Side-chain swaps in a minibinder against an SMI1/KNR4 family protein

The target is an SMI1/KNR4 family protein from Streptomyces griseoluteus.

Target sequence: MGPPLLEPEIRAFEISHGIELPPQYRSFVAEVGDGPAGPAHGLLPLITPRPEADDGWAVDDEWARDRLPGRLASPFPLTEPAPGRLGAAAGTLTRGTLALADAGCGMYARLVLNGPHAGEIWLLDPDWGGFTPWERDFHSWYTKWLTGVSQPSQG

Starting minibinder: GPSFKEQVLRAALAEDVDRLKELLANAKVVDEQFPPETMIRLKKAKDSGSDEAVRAAIAQIRDDLQAQQ

Computed backbone of the complex, before any changes:
Amino acid sequence: MGPPLLEPEIRAFEISHGIELPPQYRSFVAEVGDGPAGPAHGLLPLITPRPEADDGWAVDDEWARDRLPGRLASPFPLTEPAPGRLGAAAGTLTRGTLALADAGCGMYARLVLNGPHAGEIWLLDPDWGGFTPWERDFHSWYTKWLTGVSQPSQG
Amino acid sequence: GPSFKEQVLRAALAEDVDRLKELLANAKVVDEQFPPETMIRLKKAKDSGSDEAVRAAIAQIRDDLQAQQ
Repeated sequence: MGPPLLEPEIRAFEISHGIELPPQYRSFVAEVGDGPAGPAHGLLPLITPRPEADDGWAVDDEWARDRLPGRLASPFPLTEPAPGRLGAAAGTLTRGTLALADAGCGMYARLVLNGPHAGEIWLLDPDWGGFTPWERDFHSWYTKWLTGVSQPSQG
Repeated sequence: GPSFKEQVLRAALAEDVDRLKELLANAKVVDEQFPPETMIRLKKAKDSGSDEAVRAAIAQIRDDLQAQQ
């Protein structure tokens, strides 16, 4: 995992994108770290991407899209789950959320940044499962993610 | 007829790897959601088509059902 971010770095990110990060995630990157060792099994970094070819990690398309101007600050459009294939609608429906982790097979854990679902973690599967609530907050999600990653990956 | 979710549950209870594999290969629409951890296992089984991944999805479904007791 990369080192914890400094307060000015986090604040600059928030100002640049016009957002306030949900407190539990903000505290995590400030106190614990930013991104894990290796891209396949951990959190995506908030600020400091690893060099693309150095360890096999390339800039994640979801990560890069999130940093396009205005996307993170845009209102999150869903009040209800959107099950099923999203296709091109995934680009619109993921506004106001931040990719936290690559769950494999095109799926992502996404952190909702604004609206009545702010702070919740949702499971994104644009090809089949849709975009649906997963956990109520970052702490609950990350605790299960650490435990579940070691057990559910038995295949 | 039975929903996609009902057919998956029946295959999982029967531990019918071939039937679940067929259901996943033909699934175009998810009409009812499983828990997120189960959806991840089903999607990995669908994408890989491997018996190992399908058995992992079956095991997760059976665990989910036991946890509801």

Every structure and binding outcome described here was computed, not measured.

Trial 1. The swap P36H was predicted to weaken binding greatly. Pro36, in the binder's third helix, had packed against the target's Trp134. With histidine there was no reliable pose to inspect, but a larger, polar ring may have fitted this spot poorly. The starting design remained the parent sequence.

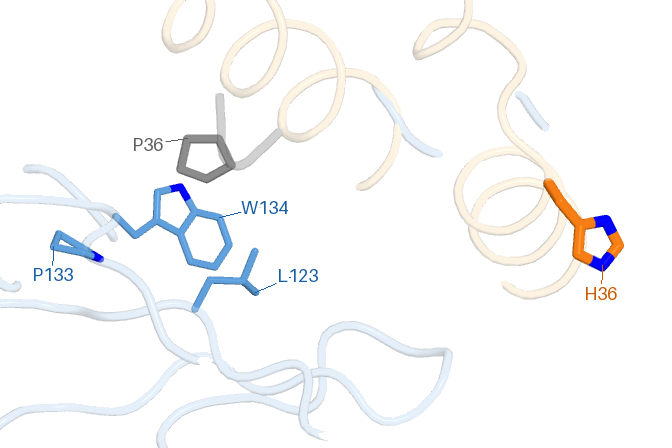
P36H laid onto the parent's pose near Leu123, Pro133 and Trp134, with the old side chain gray, the new one orange and target residues blue. Dashes in these pictures mark polar contacts in a single prediction; the text counts only contacts that most of the models share.

Trial 2. With E15D, V29G and R41A together, predicted affinity increased. Binder position 15 made no lasting contact before or after, Gly29 only grazed the target's Trp128, and Ala41 gave up arginine's faint contacts with the target's tail. The gains lay elsewhere: binder Val30 formed backbone hydrogen bonds with target Gly84 and Trp128, and binder Glu37 formed a salt bridge with target Lys144. Glycine may have let the loop settle closer, though no swap was tested alone. All three entered the parent sequence.

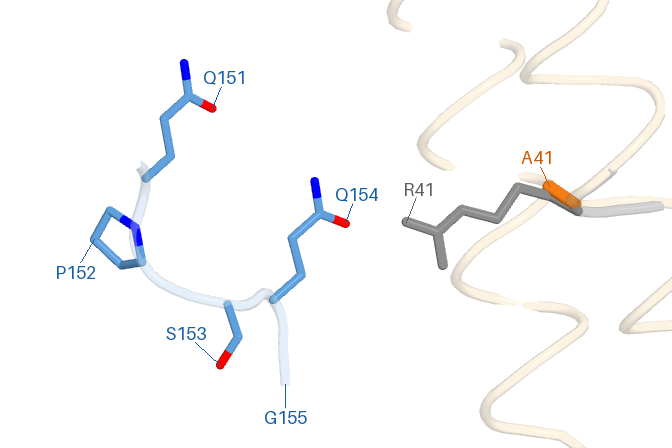
R41A beside the target's tail, Gln151 to Gly155.

Trial 3. L42H made predicted binding much weaker and was dropped. Leu42, in the third helix, was one of several binder residues packed around the target's Trp128. The variant could not be placed with confidence, which suggests that this indole ring needed a nonpolar neighbor here.

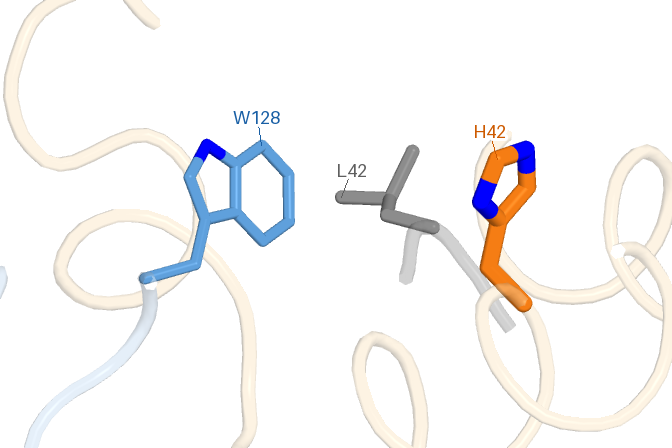
L42H laid onto the parent's pose, with target Trp128.

Trial 4. Combining E37D and K46W sharply decreased predicted affinity. Binder Glu37 had hydrogen-bonded to target Trp134 and paired with Lys144, whereas aspartate, one carbon shorter, only brushed Trp134. Binder Lys46 had lain against target Trp128, a contact tryptophan did not keep, and the backbone of binder Ala27 lost its hydrogen bond to Trp128 too. Either swap could have been responsible, and neither was kept.

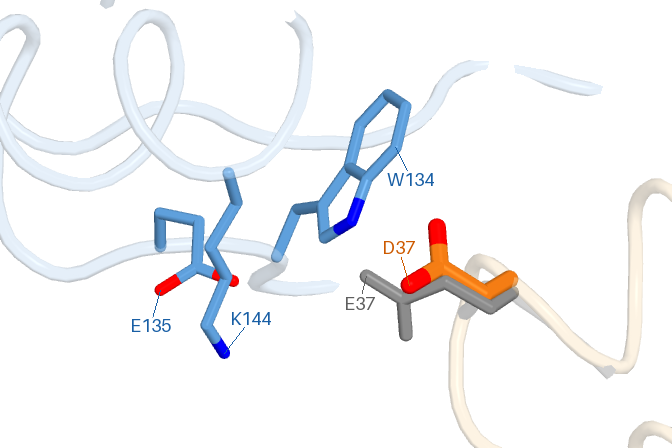
E37D with target Trp134, Glu135 and Lys144.

Trial 5. D31Y, P36M and E37W were together predicted to weaken binding severely. Each new side chain found target partners: Tyr31 met Pro83 and Gly84, Met36 reached Trp134, Trp141 and Trp145, and Trp37 met Trp145 and Val149. However, the binder shifted, losing Glu37's polar bonds, Phe4's contact with target Trp128 and Ile40's with target Leu123. The added hydrophobic packing apparently did not make up for this, and the parent sequence stood.

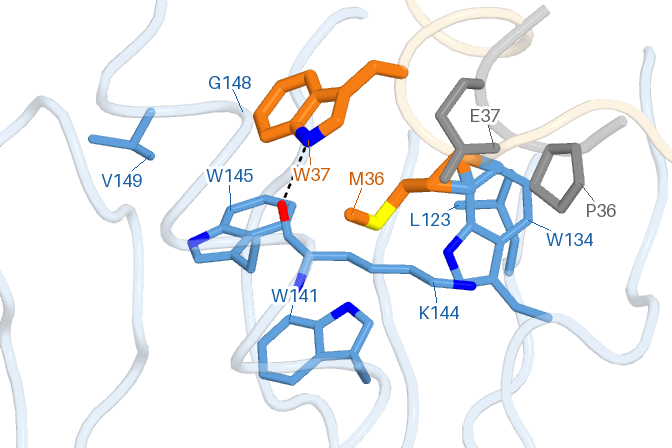
E37W and P36M near target Trp134, Trp141, Lys144, Trp145 and Val149.

Trial 6. Predicted binding was far weaker with K46Y, which was set aside. Tyrosine still packed on the target's Trp128, but binder Phe4 and Ala27 lost their packing and hydrogen bond, respectively, to that residue, and the Glu37 salt bridge disappeared. A rigid ring probably disturbed an arrangement that the slim, flexible lysine allowed.

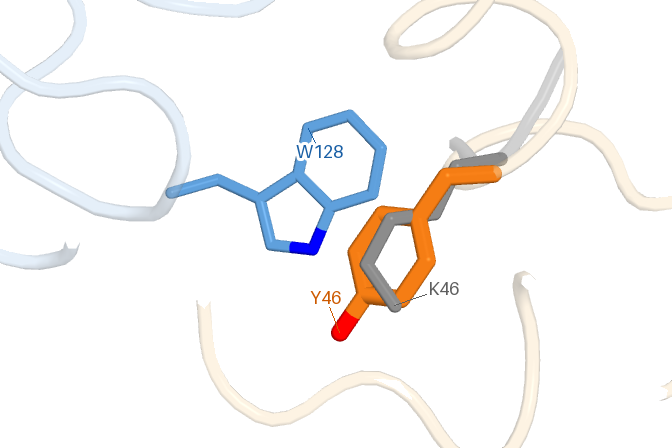
K46Y beside target Trp128.

Trial 7. V30I, K43Y and K46N caused a large drop in predicted affinity, and no dependable pose emerged. All three original residues had touched the target's Trp128. Binder Lys43 had also formed a salt bridge with target Asp125, hydrogen-bonded to the Cys105 backbone and packed on Met107. Losing its charge was a plausible cause, though the swaps could not be separated. None was retained.

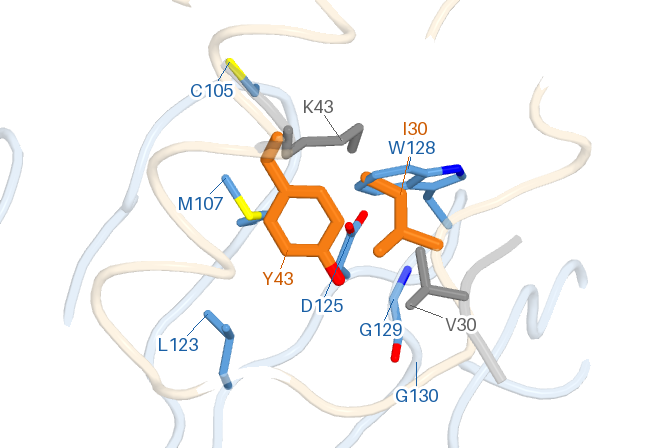
K43Y and V30I laid onto the parent's pose, near target Cys105, Met107, Asp125 and Trp128.

Trial 8. For V30M, E37M and I40W, predicted binding was much weaker, again without a trustworthy pose. Binder Ile40 had nestled among target Met107, Leu123 and Trp134, where tryptophan may have been too large. Methionine at 37 could not form a salt bridge, and methionine at 30 altered a loop residue resting on target Trp128. The parent sequence was unchanged.

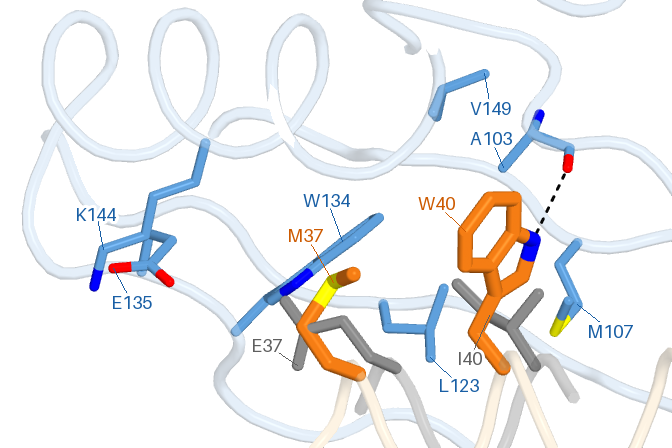
I40W and E37M with target Met107, Leu123, Trp134, Glu135 and Lys144.

Trial 9. F4L was predicted to weaken binding and was discarded. Phe4 had reached from the binder's first helix to the target's Trp128. Leucine made no steady contact, and binder Ala27 lost its hydrogen bond to the same tryptophan. Hydrophobicity alone seemed insufficient without the reach of the phenyl ring.

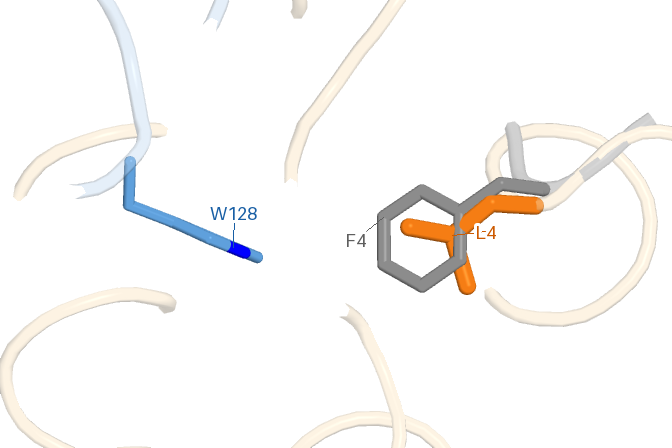
F4L with target Trp128.

Trial 10. K28R left predicted affinity about the same. In the binder's loop, Lys28 had only skimmed target Arg85, Asp127 and Trp128. Arginine kept the positive charge and lay near the like-charged Arg85, with no evident benefit or penalty. The parent sequence kept lysine.

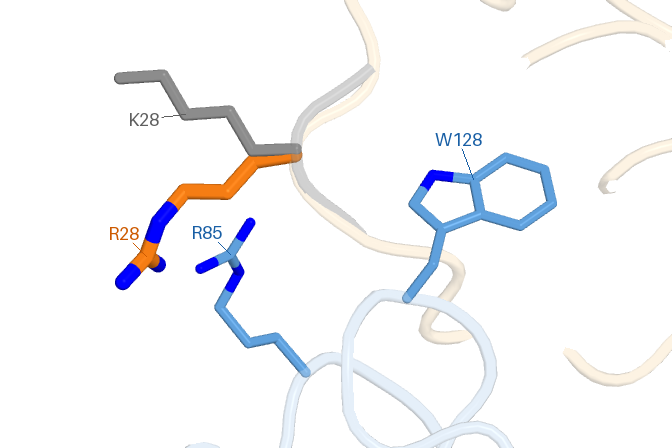
K28R near target Arg85 and Trp128.

Trial 11. With K43E, predicted affinity decreased steeply, and the binder had no convincing pose. Glutamate could neither pair with the target's Asp125 nor donate a side-chain hydrogen bond to the Cys105 backbone, and it would probably repel the aspartate. This single swap pointed to a need for positive charge, and Lys43 stayed.

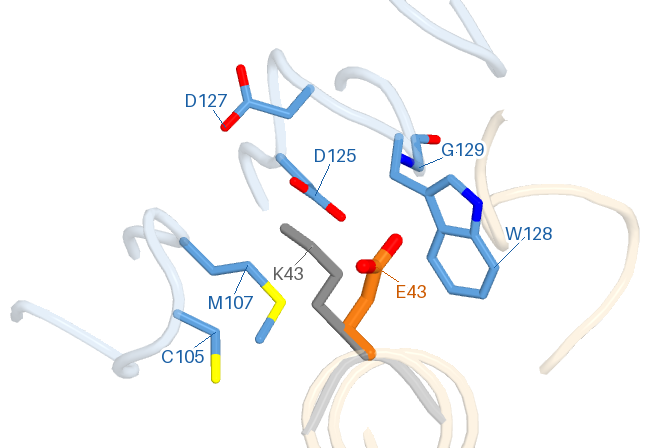
K43E laid onto the parent's pose, with target Cys105, Met107, Asp125 and Trp128.

Trial 12. The pair G29M and I40V was predicted to weaken binding substantially and was not adopted. Valine, one carbon smaller than isoleucine, still touched target Met107 and Leu123 but no longer Trp134. Binder Met29 made only glancing contacts, and its neighbor Val30 lost both backbone hydrogen bonds gained in trial 2. That fitted the idea that glycine helped the loop settle, though the smaller residue at 40 may also have mattered.

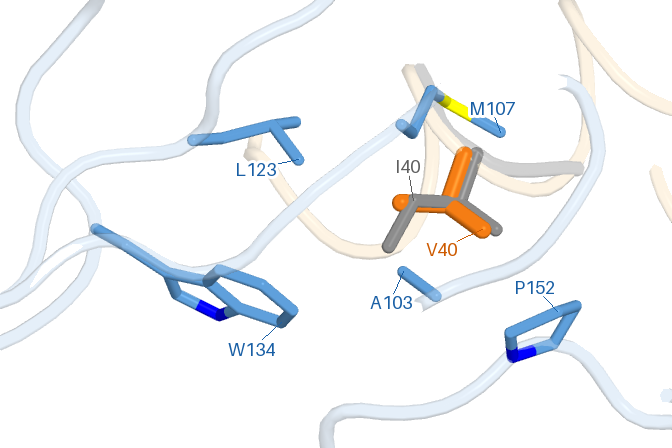
I40V among target Met107, Leu123 and Trp134.

Trial 13. K28E and V30P together were predicted to strengthen binding. Binder Glu28 made a backbone hydrogen bond with target Arg85. Pro30 kept the backbone bond to target Gly84, gave up the one to Trp128, and packed on Trp128 and Gly129. Binder Asn26 took over from Ala27 in hydrogen-bonding to Trp128, and binder Met39 met target Leu123. Proline may have stiffened the loop in a favorable shape, but the credit belonged to the pair, and both joined the parent sequence.

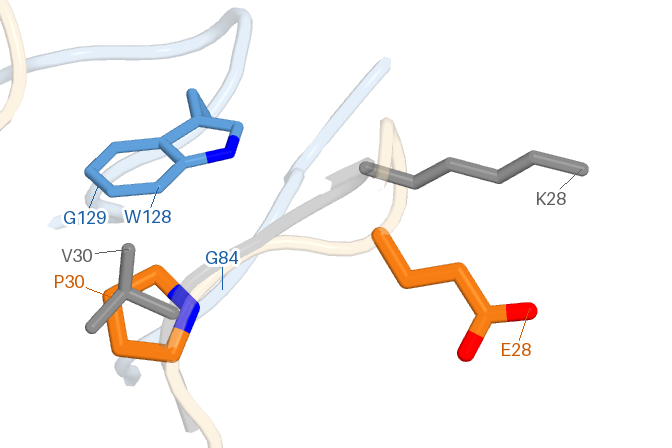
V30P and K28E with target Gly84, Trp128 and Gly129.

Trial 14. Predicted binding was weaker with L24I, P36N and D47W. Ile24, in the binder's second helix, still packed on target Trp128. Asn36 added hydrogen bonds to target Thr132 and the Pro133 backbone, and Trp47 packed on target Cys105 and Gly106. Only binder Met39's contact with Leu123 was lost, so the contacts did not readily explain the result. The swaps were dropped.

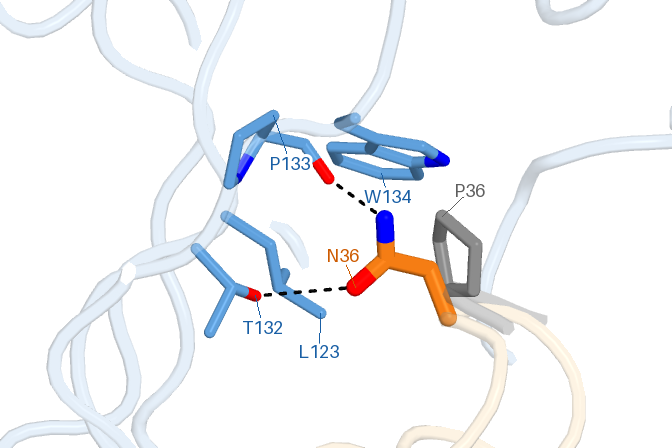
P36N near target Leu123, Thr132, Pro133 and Trp134.

Trial 15. E28Y with P30M decreased predicted affinity. Tyr28 packed on and hydrogen-bonded to the target's Arg85, and Met30 still touched Trp128. Yet the backbone-to-backbone bonds with Arg85 and Gly84 were gone, as was binder Asn26's bond to Trp128. Side-chain contacts seemed a poor substitute for that backbone pairing, and the parent sequence held.

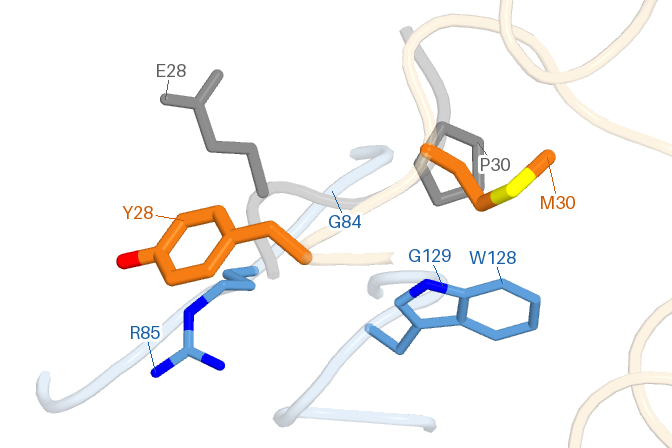
P30M and E28Y with target Gly84, Arg85, Trp128 and Gly129.

Trial 16. A27M and E28G made predicted binding far weaker. Both new residues merely brushed the target's Trp128, and the binder loop lost its hydrogen bonds from positions 26, 28 and 30. Glycine's flexibility or methionine's bulk may have unseated the loop. Neither was carried forward.

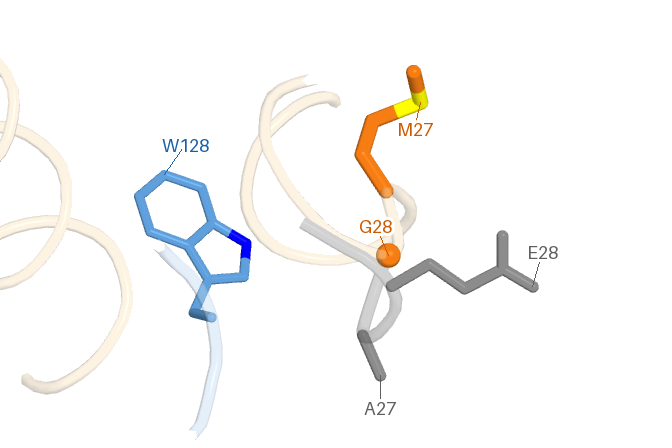
E28G and A27M near target Trp128.

Trial 17. Predicted affinity was essentially unchanged by E28Q. Glutamine kept the backbone hydrogen bond with the target's Arg85, which suggested that the loop's placement mattered more than a negative charge. Glu28 remained in the parent sequence.

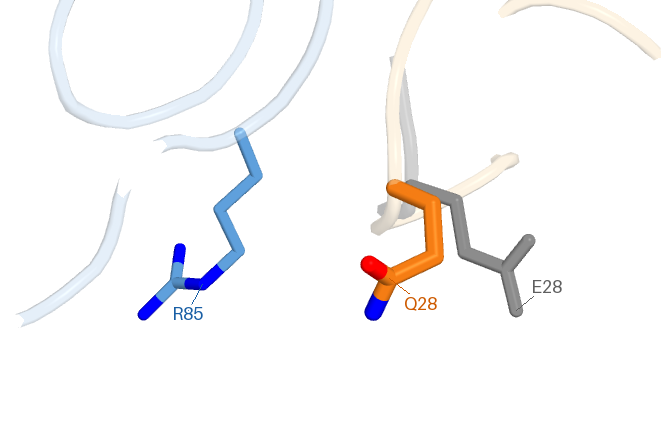
E28Q beside target Arg85.

Trial 18. Q33L increased predicted affinity. In the binder's loop, Gln33 had touched target Thr132 and hydrogen-bonded to the Pro133 backbone. Leucine gave up that bond but packed on target Pro81 and Pro83 as well as Thr132, while binder Pro30 lost contact with Gly129. Covering two nonpolar proline rings was probably worth more than the hydrogen bond. The swap became part of the parent sequence.

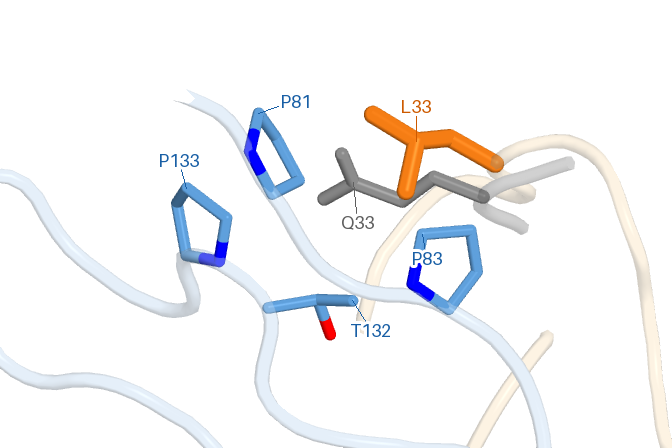
Q33L with target Pro81, Pro83, Thr132 and Pro133.

Trial 19. E28P and A53S were predicted to weaken binding and were not kept. Position 53, in the binder's fourth helix, stayed clear of the target. Pro28 lost the backbone bond with target Arg85, perhaps because proline lacks an amide hydrogen and restricts the chain, and the hydrogen bond to target Trp128 moved from binder Asn26 back to Ala27. The loop swap was the likelier cause, though it was not isolated.

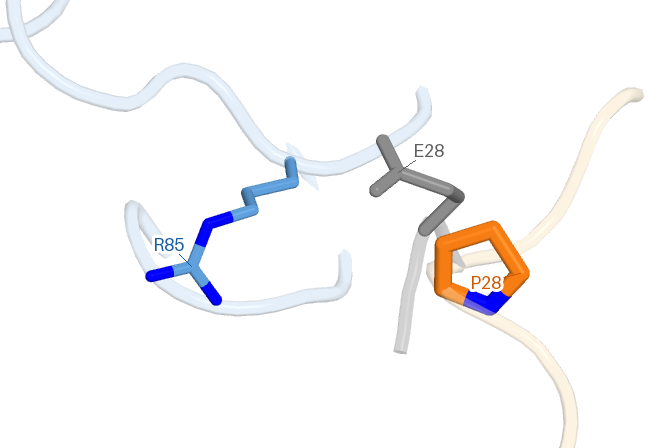
E28P beside target Arg85.

The best design came from trial 18 and carried E15D, K28E, V29G, V30P, Q33L and R41A. Its interface was modelled with confidence, and its predicted binding was much stronger than that of the starting design.

Final minibinder: GPSFKEQVLRAALADDVDRLKELLANAEGPDELFPPETMIALKKAKDSGSDEAVRAAIAQIRDDLQAQQ

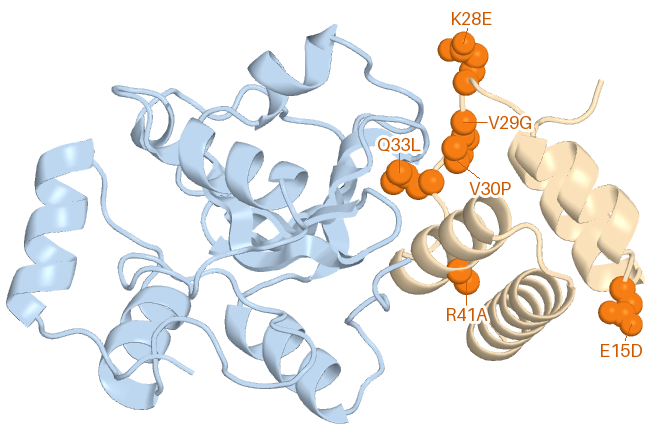
The final complex, with the target pale blue, the binder pale orange and the side chains that differ from the start as orange spheres.

Overall, the predictions favored a binder that surrounded the target's Trp128 with Phe4, Leu24, Pro30, Leu42, Lys43 and Lys46. In the third helix, they favored Lys43's positive charge against target Asp125, Glu37's reach toward target Lys144, a compact Pro36 on target Trp134, and a medium-sized hydrophobic Ile40 among target Met107, Leu123 and Trp134. In the binder's loop, the preferred combination was glutamate or glutamine at 28, glycine at 29 and proline at 30, with backbone bonds to target Gly84 and Arg85, plus a nonpolar Leu33 over target Pro81 and Pro83. They disfavored histidine at 36 or 42, an aromatic ring at 46, leucine in place of Phe4, charge reversal at 43, and combinations that added bulk at the cost of the loop's backbone bonds or the binder's pose.